# Side-chain replacements in a minibinder against an Fe2OG dioxygenase domain

The target is an Fe2OG dioxygenase domain-containing protein, and the sequence used here may be just one domain of it.

Target sequence: MDLFAGQPQTIVADDEGGIRYFPDVVAADVAARWFAVLHDGVAWESVQRPMYERIVDVPRLLARHDLDRLPAPLATVVAEMAAVVRSRAPAPYTSLGLNLYRDGRDSVAMHGDKLHTIVDGQPIALLSLGAARRMLVKSKRPGSRAIAIDLQPGSLLVMSHFSQRTHEHGIPKTRSAAGPRISAVFRCRR

Starting minibinder, 65 residues with three helices: NPDSEYDFDKEDLEETASLMGQDVIEDDPESALASIAAFKEMLTPEKREQFDELLEQAIEEARRR

Predicted complex (target, then binder):
């Protein structure tokens, strides 16, 4: 264990660990290698959703994998990522959600994860690779102000199951993004 | 206003409305309404009006499913 790994920043406190941000859980060269393997090797999908009488594109590219059925080119990198995630947020993760933000025009809406799809009490762990992007976290309490977290490459954000009832999170568009970003989200899917 | 730094364009409003509109119908309506109110606090008055229209459409869409 690296005793000098960055200490977490508590963004939200709750009885299940809240939302914690670890700014530097992997070396820069490791994070860059992981980015390259995922960027070039993942079969990125453009996803559409219905919006009343229209079909609209989700403003990012996506992929999903079960951790026990990874494509061979991804298996080593994902195992390394999972080891880092488990060292900071131990849980029986079964699923990997991948999101590619190609540039600052890509985004993800403010949302909470669908709790009925996640094993009760288990965290959601988000590794960030590539360009930094700002995440907003907003309490559902009236009059609360959003909290901004600049998600750095090689960082880990851990969100409690309970925080998905009390807070929303999202990544707004920006004109200042330095390049593409990948999020790797580990979940304990039911 | 620090929140005005974030560019919630029409595409962002549509995705947010779609997700929250589904929650109103398919999940806990009280929780979904709290999420809607919290998100609207982040918007300019013009974007709130636009979001309200998109949300109404998304709720109608969710009811049809």

The site spans several strands and loops of the target. The binder's first helix lies by target Met51, Arg54, Pro59 and Lys173, its second by Met110 and the stretch from Lys138 to Gly143, and its third by Tyr52. All structures and changes in binding described here are predictions, not measurements.

Each mutant is made from the running best, initially the starting design, and compared with it. Replacements always refer to the binder.

Mutant 1. Ala38Ser changes a residue in the second helix that rests against target Lys138. The modelled interface improves, and this mutant becomes the running best. Ser38 hydrogen-bonds to target Lys138 through both side chain and backbone, bonds to the backbone of Ser139 and touches Lys140, while binder Met42 loses contact with target Leu136. A hydroxyl probably suits this spot because it reaches nearby polar groups while adding little bulk.

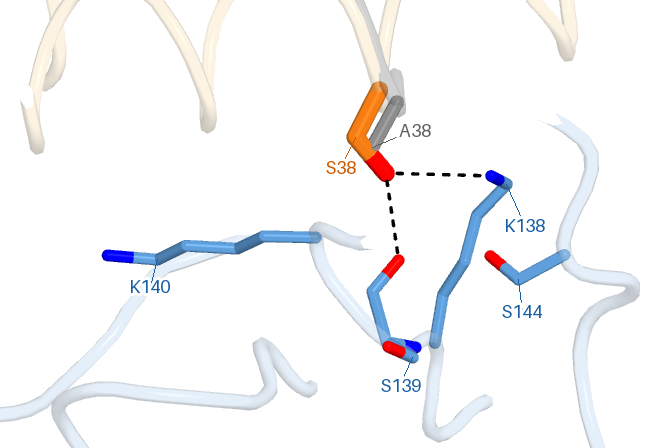
Ala38Ser, with the old side chain in gray, the new one in orange, and target Lys138, Ser139, Lys140 and Ser144 in blue. Throughout, dashed lines are the polar contacts of just the one model drawn; the text counts only contacts that most of the models share.

Mutant 2. Ser35Tyr replaces a second-helix serine that hydrogen-bonds to target Lys140 and Glu168. Predicted affinity is much lower. The tyrosine leans on target Lys140 and bonds to the backbone of Gln164 and His167, while Glu168 pairs instead with binder Ser38 and Phe39. These new bonds apparently cannot make up for disturbing the compact polar arrangement around the serine.

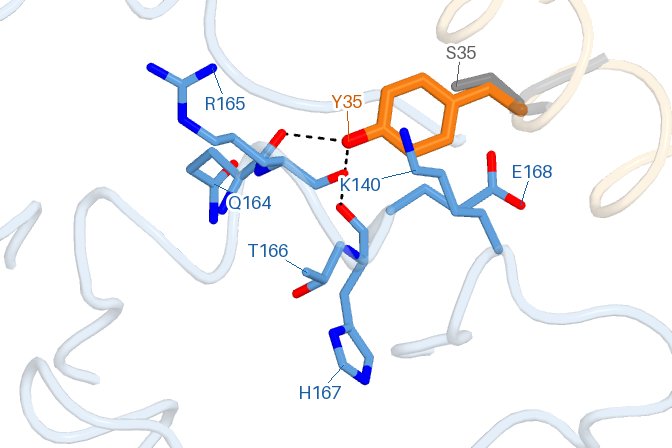
Ser35Tyr beside target Lys140, Gln164, His167 and Glu168.

Mutant 3. Glu41Phe alters a second-helix glutamate that forms a salt bridge with target Lys138, lies against Pro142 and hydrogen-bonds to the backbone of Gly143. The mutant ranks far worse. It cannot be placed reliably on the target, so its contacts are unknown. A phenyl ring can supply neither the charge nor the hydrogen bond, which is a plausible cause.

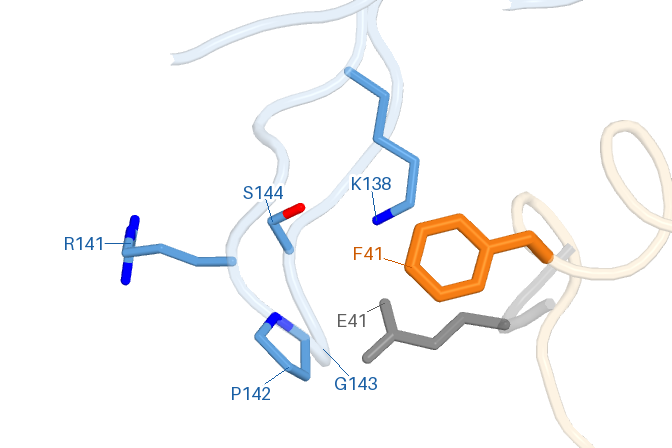
Glu41Phe with target Lys138, Pro142 and Gly143.

Mutant 4. Asp3Ser falls in the binder's N-terminal loop, where the aspartate only grazes target Lys138, Ser144, Arg145 and Ala146. Predicted affinity is essentially unchanged, and the replacement is not kept. Ser3 finds no lasting partner. Elsewhere, binder Glu14 gains contact with target Val56, and binder Arg64 bonds to the backbone of target Tyr52 as binder Gln57 leaves that residue. Position 3 seems too peripheral to matter much.

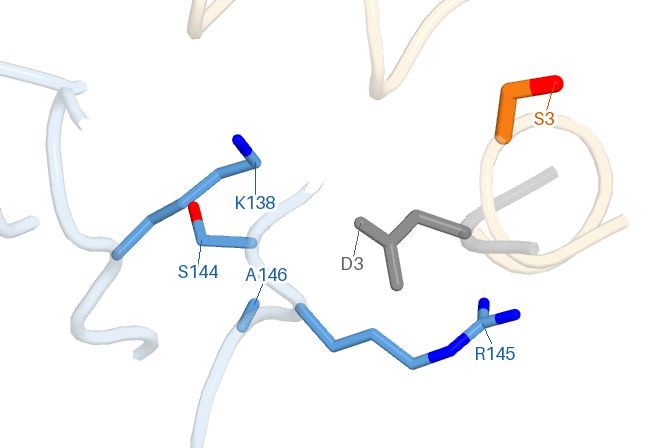
Asp3Ser near target Lys138, Ser144, Arg145 and Ala146.

Mutant 5. Glu41Arg reverses the charge of the glutamate that engages target Lys138, Pro142 and Gly143. The modelled interface deteriorates sharply. Arginine still touches the proline but brings a positive charge close to target Lys138, which also loses its hydrogen bond to the backbone of binder Ser38. Together with the phenylalanine result, this suggests that position 41 depends on its carboxylate.

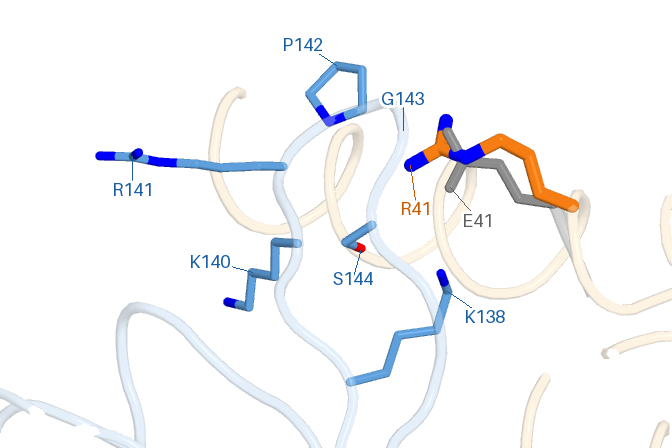
Glu41Arg with target Lys138, Lys140, Pro142 and Gly143.

Mutant 6. Ala17Asp/Leu54Tyr changes two residues near target Met51: the first-helix alanine brushes it, and the third-helix leucine sits against it. The pair is expected to reduce affinity greatly. No dependable bound arrangement emerges. A charge or a larger ring may be poorly tolerated near the methionine, or may upset the packing of the binder's helices, but the two effects cannot be separated.

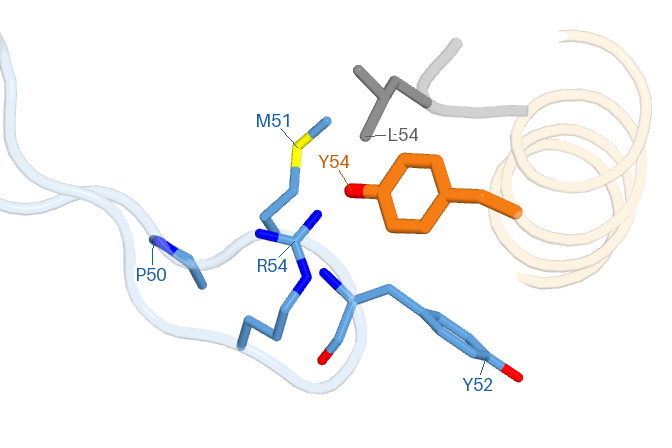
Leu54Tyr, with the mutant overlaid on the earlier design's pose, beside target Pro50, Met51, Tyr52 and Arg54.

Mutant 7. Glu11Ala/Ala17Lys lies within the first helix. Glu11 touches target Pro59 and forms a salt bridge with Lys173, while Ala17 is at the edge of target Met51. This mutant ranks far below the running best, and its position on the target is uncertain. Losing an acid and adding a lysine could both be unfavorable at a site rich in positive charge. Both mutants that replace Ala17 fare badly, but neither changes it alone.

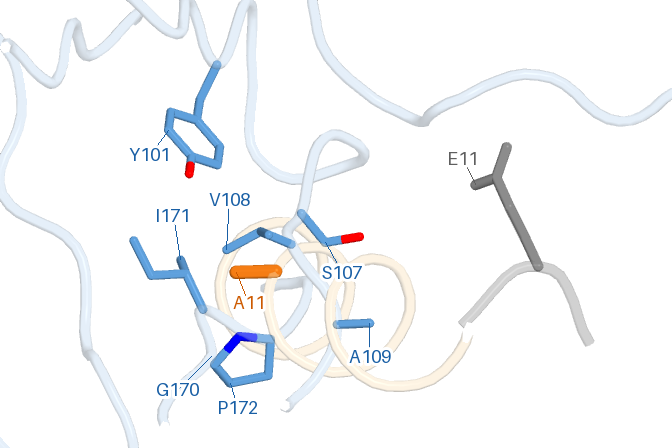
Glu11Ala, with the mutant overlaid on the earlier design's pose, near target Ser107, Ala109 and Pro172.

Mutant 8. Asp3Gln/Asp12Met replaces the loosely engaged loop aspartate and a first-helix aspartate that hydrogen-bonds to target Ser107 and forms a salt bridge with Lys173. Predicted affinity is lower. Gln3 makes no persistent contact, Met12 trades its polar partners for contact with target Pro172, and binder Glu15 comes away from target Pro59. Since serine was tolerated at position 3, the lost acid at 12 is the likelier cause, though it is not isolated.

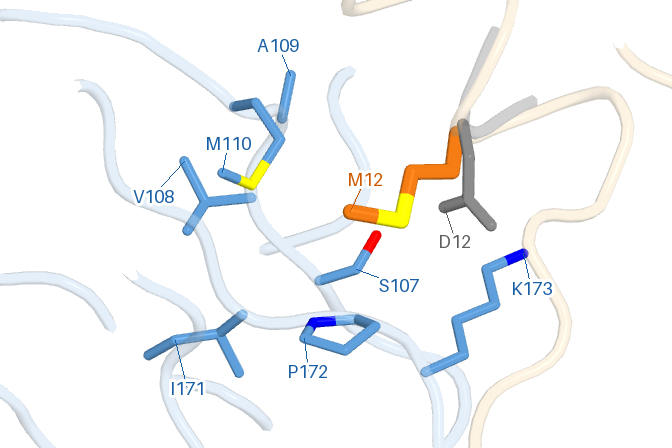
Asp12Met with target Ser107, Pro172 and Lys173.

Mutant 9. Glu14Gly removes a first-helix side chain that makes a salt bridge with target Arg54. The modelled interface deteriorates. Glycine has only glancing contact with target Arg49 and Met51. The cost need not come from charge, because glycine also offers less surface for packing and tends to destabilize a helix.

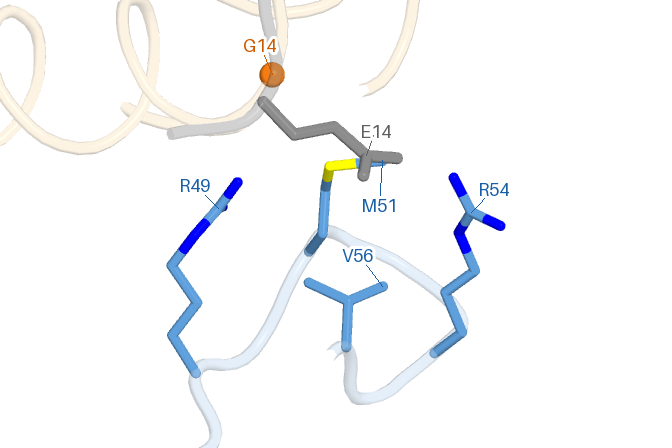
Glu14Gly among target Arg49, Met51, Arg54 and Val56.

Mutant 10. Ser38Trp replaces the serine that hydrogen-bonds to target Lys138 and Ser139 and touches Lys140. Predicted affinity falls steeply, and the model gives no trustworthy placement for the binder. With alanine accommodated and serine preferred, the likely explanation is that the helix runs too close to the target here to admit an indole ring.

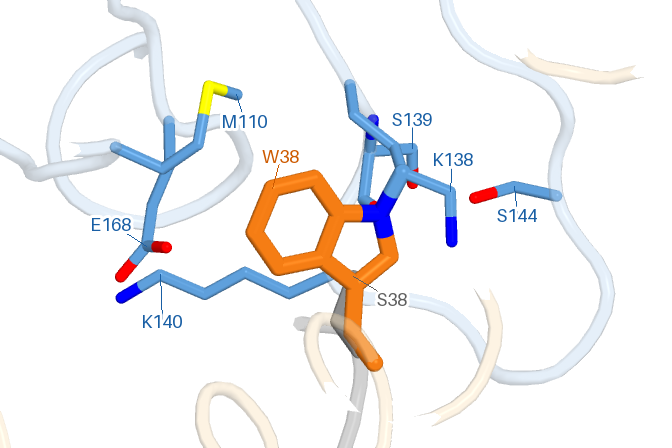
Ser38Trp with target Met110, Lys138, Ser139, Lys140 and Glu168.

Mutant 11. Glu15Phe/Ser18Gln changes neighboring turns of the first helix. Glu15 forms a salt bridge with target Arg60, touches Pro59 and Ala109, and bonds to the Ala109 backbone, while Ser18 scarcely reaches target Arg49 and Met51. The pair is expected to enhance affinity, and both replacements join Ser38 in the running best. Phe15 nestles among target Met51, Val56, Val58 and Pro59, and Gln18 lies against target Met51 and bonds to the backbone of Pro50. Binder Glu61 loses its bond to the backbone of target Tyr52. Covering a hydrophobic patch and extending a polar side chain to the backbone probably outweigh the losses, although neither replacement can be credited alone.

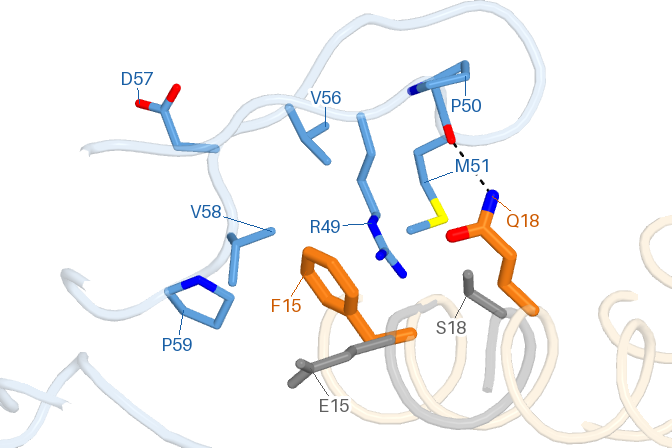
Glu15Phe/Ser18Gln with target Pro50, Met51, Val56, Val58 and Pro59.

Mutant 12. Asn1Met changes the binder's first residue, which has no stable contact with the target. The mutant ranks about level with the running best and is set aside. Met1 merely skims target Arg145 and Ala146. A hydrophobic side chain probably gains little on a chain end that is free to move.

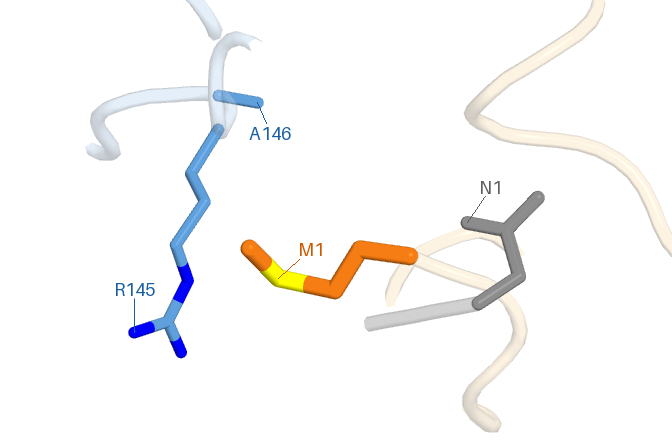
Asn1Met, with the old binder overlaid on the new pose, near target Arg145 and Ala146.

Mutant 13. Gln57Met replaces a third-helix residue that lies against target Tyr52. Predicted affinity holds steady, so Gln57 stays. Methionine meets the same tyrosine, suggesting that side chains of similar length serve equally well here, with or without a polar tip.

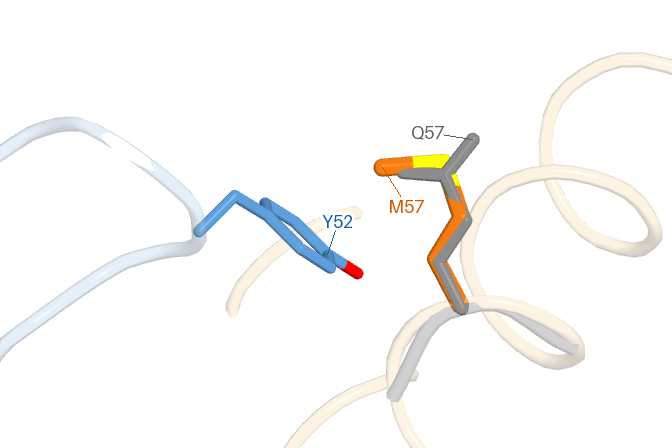
Gln57Met beside target Tyr52.

Mutant 14. Asp12Thr/Asp23Asn neutralizes two first-helix acids, which form salt bridges with target Lys173 and Lys114, respectively. The mutant ranks worse. Thr12 hardly reaches its lysine and Asn23 has no consistent partner, although binder Asp9 now rests against target Lys173. Lost charge pairing is the probable cause, but this mutant alone cannot show which position matters.

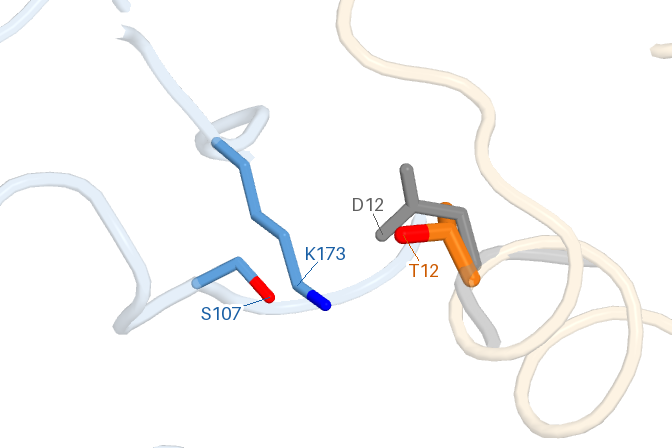
Asp12Thr with target Ser107 and Lys173.

Mutant 15. Asp23Asn, now by itself, removes the charge that pairs with target Lys114. The modelled interface is neither better nor worse, and Asp23 is retained. Asparagine hydrogen-bonds to the same lysine, apparently an adequate substitute. The previous mutant's decline therefore points to Asp12Thr, alone or in combination, in keeping with the mutant that carried Asp12Met.

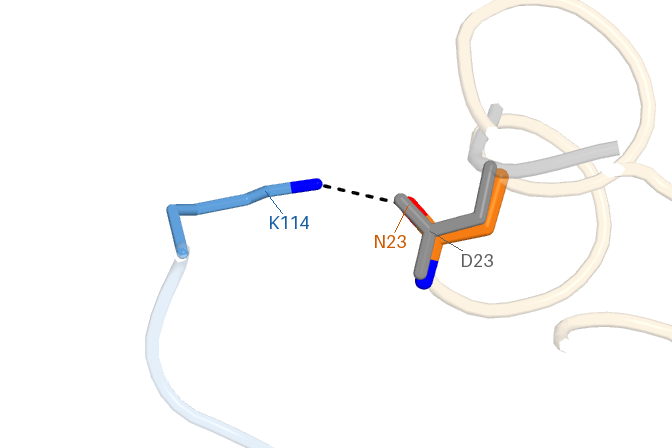
Asp23Asn beside target Lys114.

Mutant 16. Glu14Met replaces a glutamate that, in the running best, touches target Met51 and Tyr52 and pairs with Arg54. Little change in affinity is expected, and the replacement is not carried forward. Met14 lies against target Tyr52 and bonds to it through its own backbone. Binder Gln18 and Glu61 also gain bonds to that tyrosine, and Glu61 meets target Met51. Meanwhile, binder Ser35 and Leu54 lose their bonds to target Lys140 and Tyr52, respectively. Gains and losses seem to cancel, so the salt bridge appears dispensable when the new residue, unlike glycine, supports the helix and supplies packing.

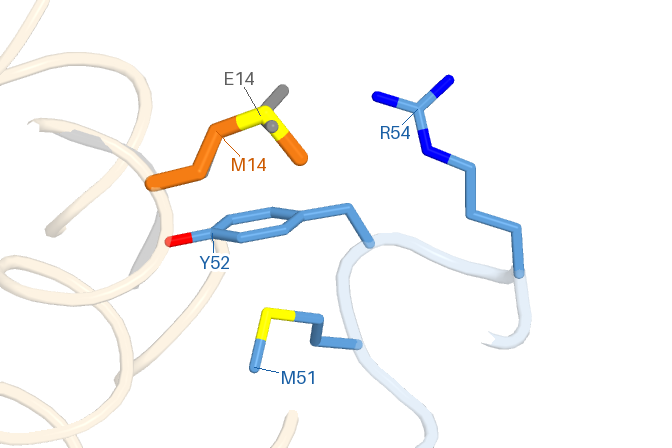
Glu14Met with target Met51, Tyr52 and Arg54.

Mutant 17. Asp3Asn/Glu14Met replaces the loop aspartate, which now has no regular partner, and the glutamate that meets target Met51, Tyr52 and Arg54. Predicted affinity is about the same, leaving the running best in place. Asn3 remains unengaged, Met14 again contacts target Tyr52, and binder Ser35 and Leu54 lose the same bonds as before. Binder Phe8 gains contact with target Pro172, and binder Asp9 and Glu11 with target Lys173. Added contacts in a model do not necessarily raise its rank.

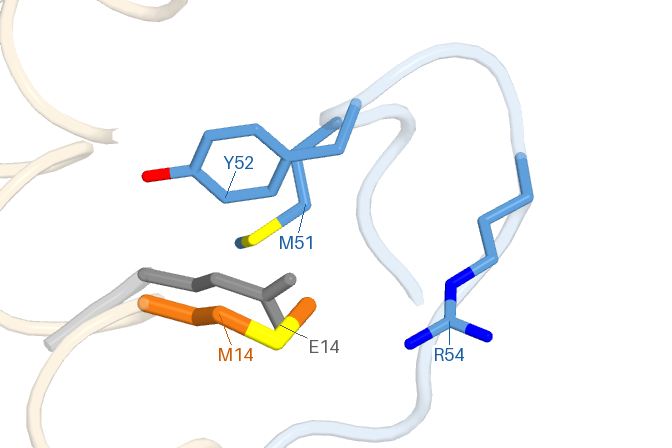
Glu14Met in the double mutant, with target Met51, Tyr52 and Arg54.

The best design overall is mutant 11, which carries Glu15Phe/Ser18Gln/Ala38Ser. It ranks far better than the starting design, and its interface is predicted with confidence.

Final sequence: NPDSEYDFDKEDLEFTAQLMGQDVIEDDPESALASIASFKEMLTPEKREQFDELLEQAIEEARRR

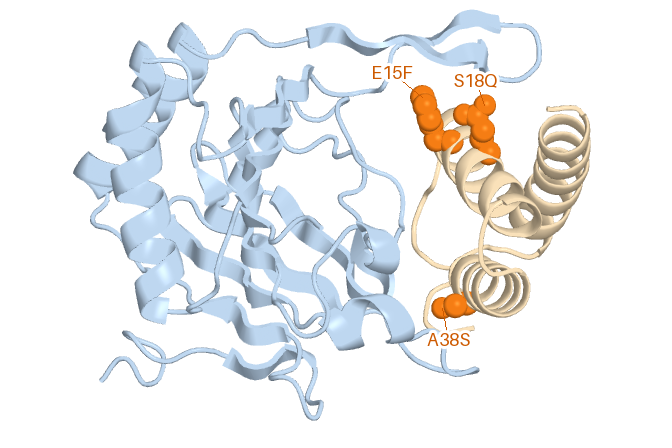
The whole final complex, with the target in pale blue, the binder in pale orange and the side chains that differ from the start as orange spheres.

On the binder's first helix, the predictions favor an aromatic residue at 15, over target Met51, Val56, Val58 and Pro59, together with a glutamine at 18 that reaches the backbone of target Pro50. They also favor keeping the acids that face target Lys173, with the clearest evidence for binder Asp12. On the second helix, they favor small hydrogen-bonding side chains at 35 and 38 and a glutamate at 41, matched to the target stretch from Lys138 to Gly143. The third helix adds contact with target Tyr52 through Leu54 and Gln57.

The predictions disfavor large rings at binder positions 35 and 38, an aromatic or positive residue at 41, and glycine at 14. Charged residues at 17 and tyrosine at 54 are suspect, though each was tried only in a pair. The replacements at 1 and 3 offer no predicted gain, nor do methionine at 14 or 57 and asparagine at 23. Overall, the modelled target prefers a binder that covers its hydrophobic patch, meets Lys138 and Lys173 with acids, and stays small and polar where the second helix comes close.